Designing a helical minibinder for an anti-sigma F factor antagonist

How do two helices hold on to a surface that is greasy, polar and charged within a few turns? That is the problem posed by this site on the anti-sigma F factor antagonist from Lachnospiraceae. Glycines and serines leave one target helix with little side-chain cover, methionine and isoleucines lie around them, and lysines and acidic residues share the same face. Burying nonpolar surface is generally favorable, while taking water away from a polar group carries a price.

The target sequence: MKTENKLEMISPMVKNSGATYRVKEHCLIVELKSDLDHHVSIQVKEHSDRIIQTENIRHVIFDFSNTSFMDSSGIGVIMGRYKQVKFTGGSLAVTGITPPVDRILKISGLYKIIQKYETIKEALNAF

The starting binder, 73 residues long: SIVEELEERKEEVLREKRERMDDFLEDKKEILQNGDSSEDEVLDILEELHDIFFFYAERYFRLEEEIEELLAQ

Predicted complex (target, then binder):
Amino acid sequence: MKTENKLEMISPMVKNSGATYRVKEHCLIVELKSDLDHHVSIQVKEHSDRIIQTENIRHVIFDFSNTSFMDSSGIGVIMGRYKQVKFTGGSLAVTGITPPVDRILKISGLYKIIQKYETIKEALNAF
Amino acid sequence: SIVEELEERKEEVLREKRERMDDFLEDKKEILQNGDSSEDEVLDILEELHDIFFFYAERYFRLEEEIEELLAQ
Repeated sequence: MKTENKLEMISPMVKNSGATYRVKEHCLIVELKSDLDHHVSIQVKEHSDRIIQTENIRHVIFDFSNTSFMDSSGIGVIMGRYKQVKFTGGSLAVTGITPPVDRILKISGLYKIIQKYETIKEALNAF
Repeated sequence: SIVEELEERKEEVLREKRERMDDFLEDKKEILQNGDSSEDEVLDILEELHDIFFFYAERYFRLEEEIEELLAQ
């Protein structure tokens, strides 16, 4: 039986971040609210580090539904989260990919190690 | 002011990070885009990219800590 208390789960929300964070079924869901550029990427690293250290996180999902750009820093932070969950046998997935981000993920080689799903629900079901 | 100088250093760190990471990816793009490249080759390159990212992210964070300490005085 899945735990469905997301609305009542009070994870510490970091103010003014370019992303929101929630935990479901040992999965950290990073919902990007702006482009995953060099500023947002550092924020994502710092915030996800804290959540992973204090929660039992096995998997990470990056939701790009509201994001149409990513640069090299975005690739770096995704790789860093991948390394962290892979160390304990987990996986990293991306969802809501737009054509510009899809091209970046392809040319960076990230699709060799991460999976794309259309929705967060599909990614959660695949773990 | 000291805080203003530290804020400027933070922006310099971000500029250098972007340049170094973009230059590194450009240097490696043929390997990354080549379908014949092994997964191990791609992982090694992406790990090095992450190491560059981590180095600059740590410097940025330490500058933020210094500013927070000064503002707390």

Every structure and every verdict on binding here is a computational prediction, with no measurement behind it.

At the start, the binder's first helix runs past target H38, S72 and I107, and its second lies across target M79, G76, I42 and K45. Each round makes one or more swaps in the parent sequence, meaning the best design so far, and is judged against it.

What happens when binder H50, in the second helix, undergoes the swap H50→N? Predicted binding is greatly reduced. The histidine lies against target M79 and G80, whereas the variant cannot be placed reliably on the target. Asparagine may give up the ring's packing and offer nothing in return, but there are no new contacts to confirm this.

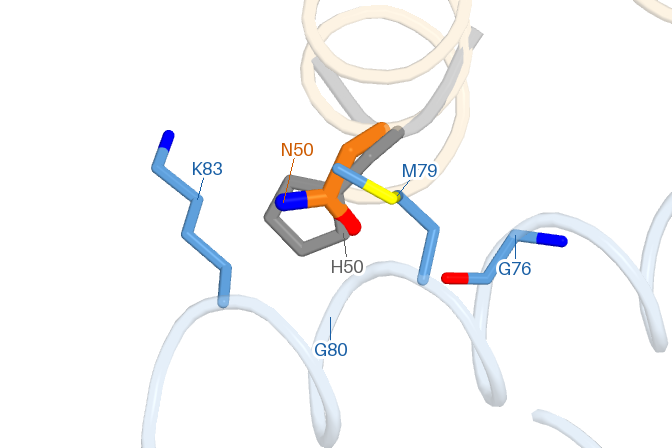
The H50→N swap, with the old side chain in gray, the new one in orange, and target G76, M79, G80 and K83 in blue. These views use one predicted model apiece and draw its polar contacts as dashes; the text counts only contacts that most of the models share.

How does the first helix respond to E11→D + M21→R? The pair is predicted to diminish binding sharply. Binder E11 only grazes target H39, while M21 rests on target S72 and S73. No dependable arrangement emerges afterward. Putting a charge where methionine packs is a plausible cost, though this round cannot separate the swaps.

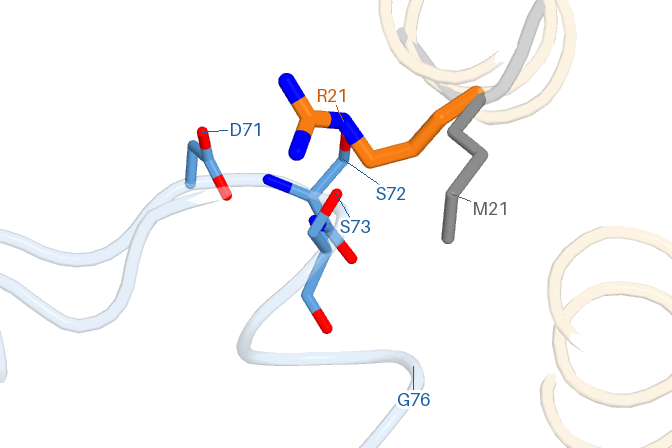
M21→R near target D71, S72, S73 and G76, with the variant laid onto the earlier design's pose.

What about F54→N + Y60→W in the second helix? Predicted binding is greatly improved, and this becomes the parent sequence. Binder F54 leans on target K45, which the smaller N54 hardly reaches. Tryptophan keeps the tyrosine's contact with target I42, and binder F61 now joins it there. Binder E58 loses both a salt bridge to target K45 and an unfavorable closeness to target E46. Fuller cover of I42 and less repulsion may contribute, but neither swap can take the credit alone.

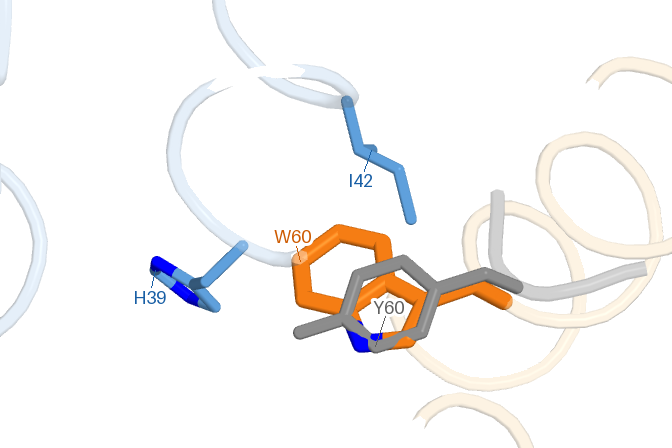
Y60→W beside target H39 and I42.

What does a polar amide do in place of a ring, as in F53→Q? It is predicted to diminish binding severely. Binder F53 reaches between two target helices, touching S41, I42 and K45 on one and S73 and V77 on the other. Glutamine hydrogen-bonds to the backbone of S73 and V77 and sits against S73 and G76, but no longer spans the gap. The new bonds apparently cannot repay the lost packing.

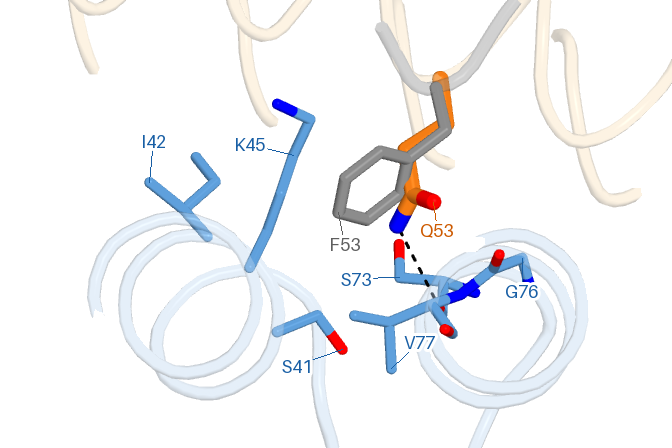
F53→Q among target S41, I42, K45, S73, G76 and V77.

Suppose each binder helix takes a swap, with R18→N + L46→F? Predicted binding falls steeply. In the parent sequence, R18 lies along target H38 and L46 nestles against target M79 and L110. The variant has no trustworthy placement, so crowding by phenylalanine and loss of the arginine's reach both remain guesses.

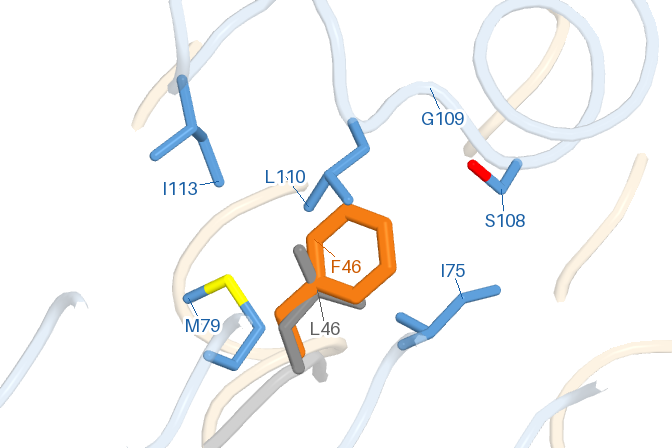
L46→F with target I75, M79, L110 and I113.

How does V42→Q + H50→S fare in the second helix? Predicted binding is much reduced. Binder V42 contacts target G109 and K112; glutamine keeps only K112 and adds a hydrogen bond to it. Serine retains the histidine's contact with target M79 but trades G80 for G76, bonding to its backbone. Elsewhere, binder D51 gains a salt bridge to target K83, while binder L14 leaves target H39 and binder E39 leaves target I113. Lost packing may outweigh the polar gains, with each swap's share unknown.

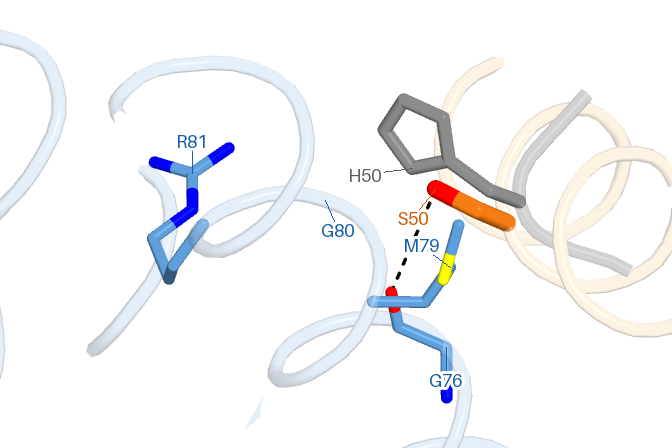
H50→S beside target G76, M79, G80 and R81.

Does it matter which hydrophobic side chain sits at binder position 53, say with F53→I? The swap is predicted to diminish binding greatly. Phenylalanine bridges the target helices bearing I42 and V77, while the isoleucine variant yields no reliable complex. A short, branched side chain probably fills that space poorly.

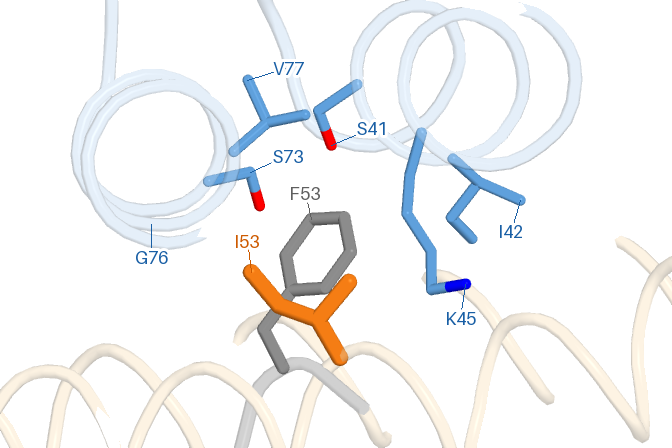
F53→I with target S41, I42, K45, S73, G76 and V77.

And one helical turn earlier, what follows from L49→N? Predicted binding is strongly reduced. Binder L49 covers target I75 and G76, and asparagine exchanges that cover for a hydrogen bond to the backbone of target S72. The binder's S37 and E39 also let go of target K112 and I113, respectively. Since leucine and asparagine are broadly alike in shape, nonpolar character seems to be what counts.

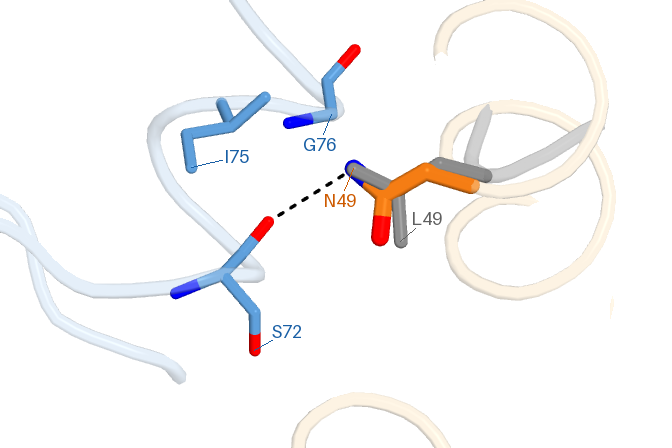
L49→N next to target S72, I75 and G76.

What does L32→D do at the end of the first helix? It brings a large drop in predicted binding. Leucine touches target S108. Aspartate instead meets target G109, forms a salt bridge with K112 and makes a backbone hydrogen bond to I107. Meanwhile, binder Q33 comes off I107 and binder E39 comes off target I113. The ion pair may be too little compensation for lost packing and a partly dehydrated charge.

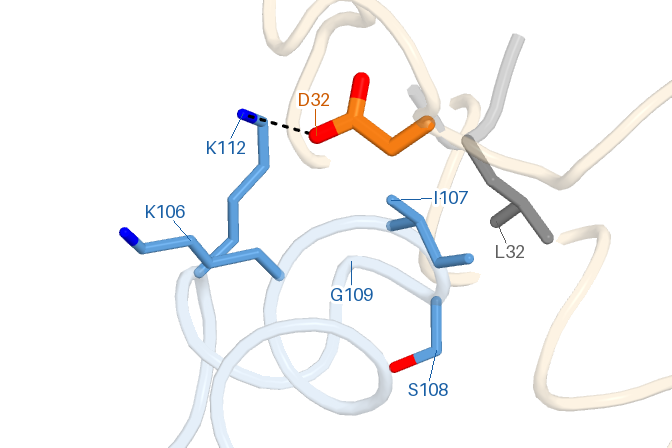
L32→D near target I107, S108, G109 and K112.

What if E39→K reverses a charge at the beginning of the second helix? This is predicted to boost binding, and K39 enters the parent sequence. Glutamate rests against target I113, while lysine only brushes target Y82 and K112. These contacts do not explain the gain.

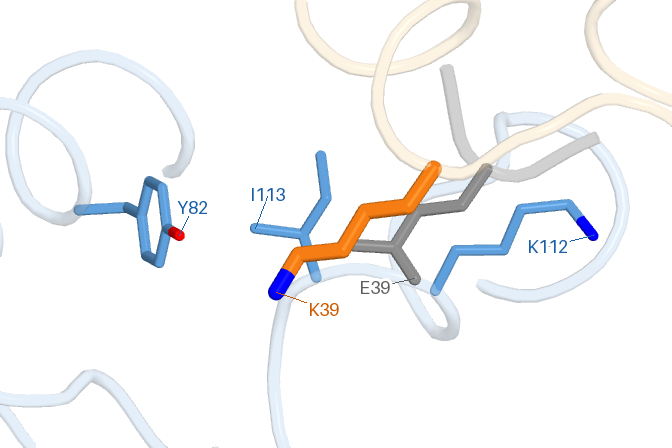
E39→K with target Y82, K112 and I113.

Where does R18→Q + L71→R lead? Predicted binding is reduced. Binder position 18 shifts from lying against target H38 to hydrogen-bonding with target S72 and S73, and binder F53 loses touch with target G76. Position 71, near the binder's end, has no lasting target contact as either residue. That makes R18→Q the likelier cause, although L71→R could affect the binder's own fold.

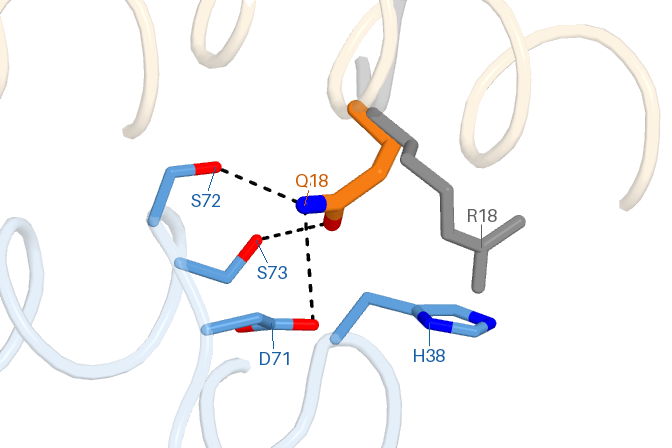
R18→Q among target H38, D71, S72 and S73.

How does the second helix take an acid through A57→D? The swap is predicted to diminish binding heavily. Alanine sits against target K45, and aspartate keeps that contact while adding a salt bridge. Despite some gains elsewhere, binder F53 separates from target I42 and binder L49 from target G76. The larger, charged residue seems to disturb the central packing.

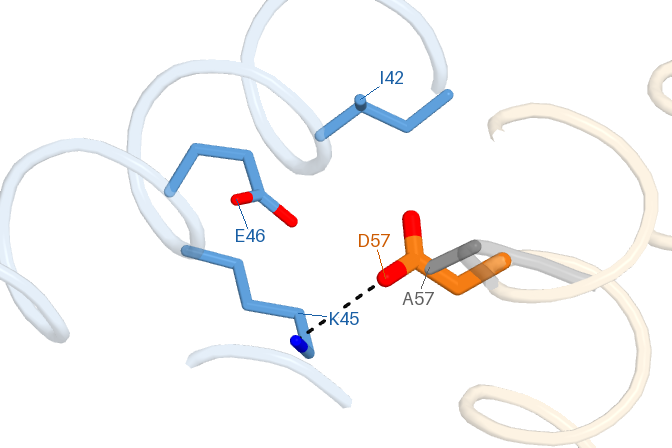
A57→D beside target I42, K45 and E46.

And the same acid two turns earlier, through H50→D? Predicted binding is improved, and D50 joins the parent sequence. Histidine contacts target M79 and G80; aspartate keeps M79, gives up G80 and forms a salt bridge with target K83. Charge may be what repays the loss of the ring, since neutral asparagine and serine cannot make that bridge. Those came in earlier parent sequences, however, and serine had a companion swap.

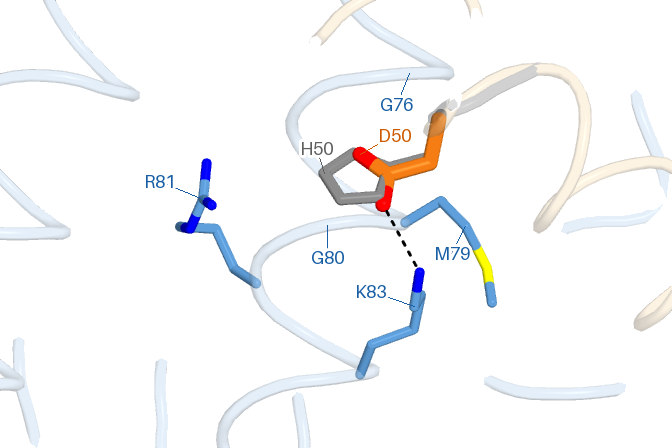
H50→D with target G76, M79, G80, R81 and K83.

How does leucine compare with phenylalanine in F53→L? Predicted binding is reduced. Leucine holds on to target G76 and V77 but misses S41, I42, K45 and S73, all of which the ring touches. Binder N54 settles against K45 and binder K17 bonds to the backbone of target H38, apparently without making up the difference.

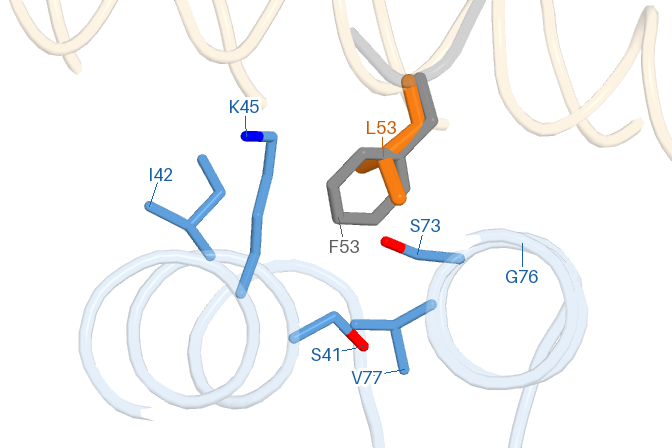
F53→L among target S41, I42, K45, S73, G76 and V77.

What comes of lengthening an acid in the second helix with D51→E? Predicted binding is essentially unchanged, and the parent sequence keeps D51. Aspartate has only a glancing contact with target K83, and glutamate finds no stable partner, suggesting that this position lies at the margin of the interface.

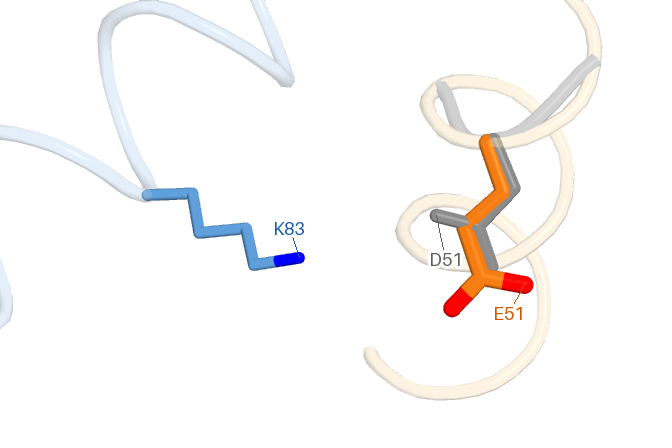
D51→E near target K83.

Back in the first helix, what is the effect of M21→H? It is predicted to diminish binding markedly. Methionine spreads over target S72 and S73, whereas histidine contacts just S72 and hydrogen-bonds to its backbone. A flexible, nonpolar chain may follow this shallow surface better than a polar one, a reading that also fits the round containing M21→R.

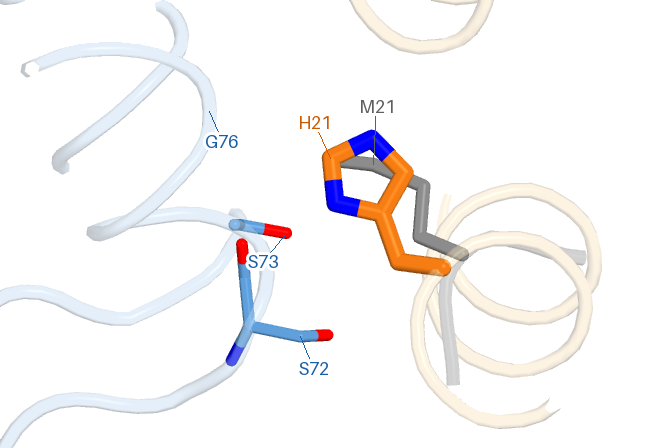
M21→H beside target S72, S73 and G76.

How does F53→I behave now that the parent sequence carries K39 and D50? Predicted binding is again greatly reduced. This time the complex can be inspected: of the ring's target partners, isoleucine keeps only K45 and G76, and binder L43 slips off target I113. Branching next to the backbone may explain why it fares worse than leucine.

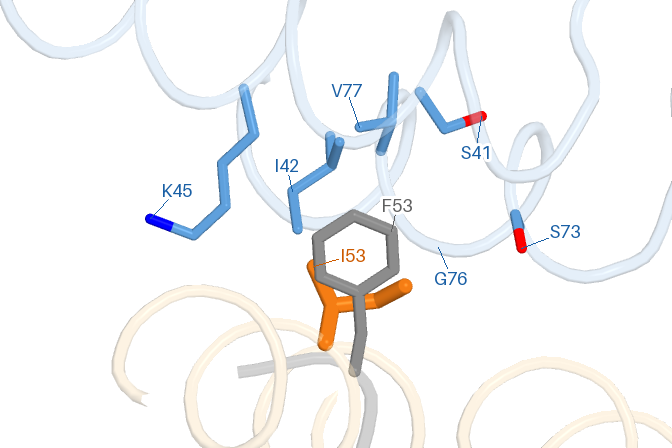
F53→I shown against target S41, I42, K45, S73, G76 and V77.

What if D51→Q removes a charge from the second helix? Predicted binding stays about the same, so the swap is not kept. The faint contact between aspartate and target K83 disappears, and glutamine makes no consistent one of its own. Neither length nor charge appears to matter much among the residues tried here.

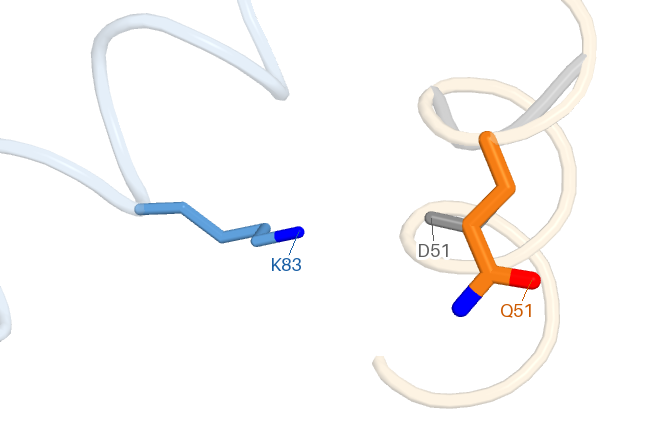
D51→Q near target K83.

The best design overall carries E39→K + H50→D + F54→N + Y60→W. Its predicted binding is greatly improved over the start, and its interface is modelled with confidence. In this model, binder N54 hydrogen-bonds to target K45, and binder K39 lies against target I113.

The final sequence: SIVEELEERKEEVLREKRERMDDFLEDKKEILQNGDSSKDEVLDILEELDDIFNFYAERWFRLEEEIEELLAQ

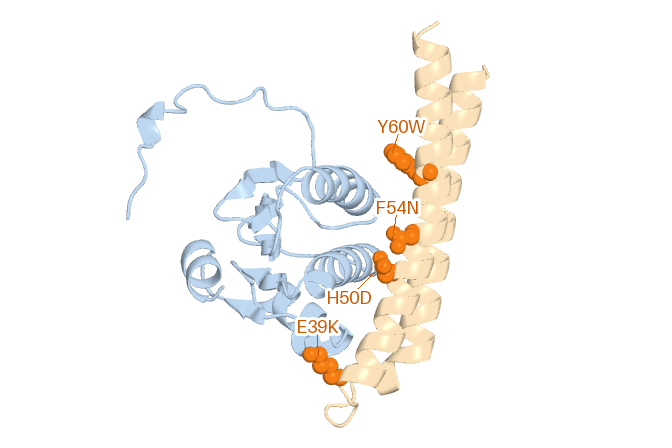
The whole final complex, with the target in pale blue, the binder in pale orange and the side chains that differ from the start as orange spheres.

So what does this target want from a binder? The predictions favor a nonpolar center built on binder F53, whose aromatic ring spans the target helices bearing I42 and G76 as leucine, isoleucine and glutamine do not. Around it they favor L49 over target I75 and G76, flexible M21 over target S72 and S73, L32 against target S108, and small A57 beside target K45. Binder R18, V42 and L46 also look worth keeping, though they were changed only in paired swaps.

Beyond that center, the predictions favor aspartate at binder position 50, within reach of target K83, and lysine at 39, for reasons the contacts leave open. They also favor polar N54 together with a large aromatic W60 over target I42, while position 51 tolerates the polar residues tried. What they disfavor most consistently is giving up nonpolar packing for a new hydrogen bond or salt bridge. An added ion pair is predicted to help where the surrounding packing survives it.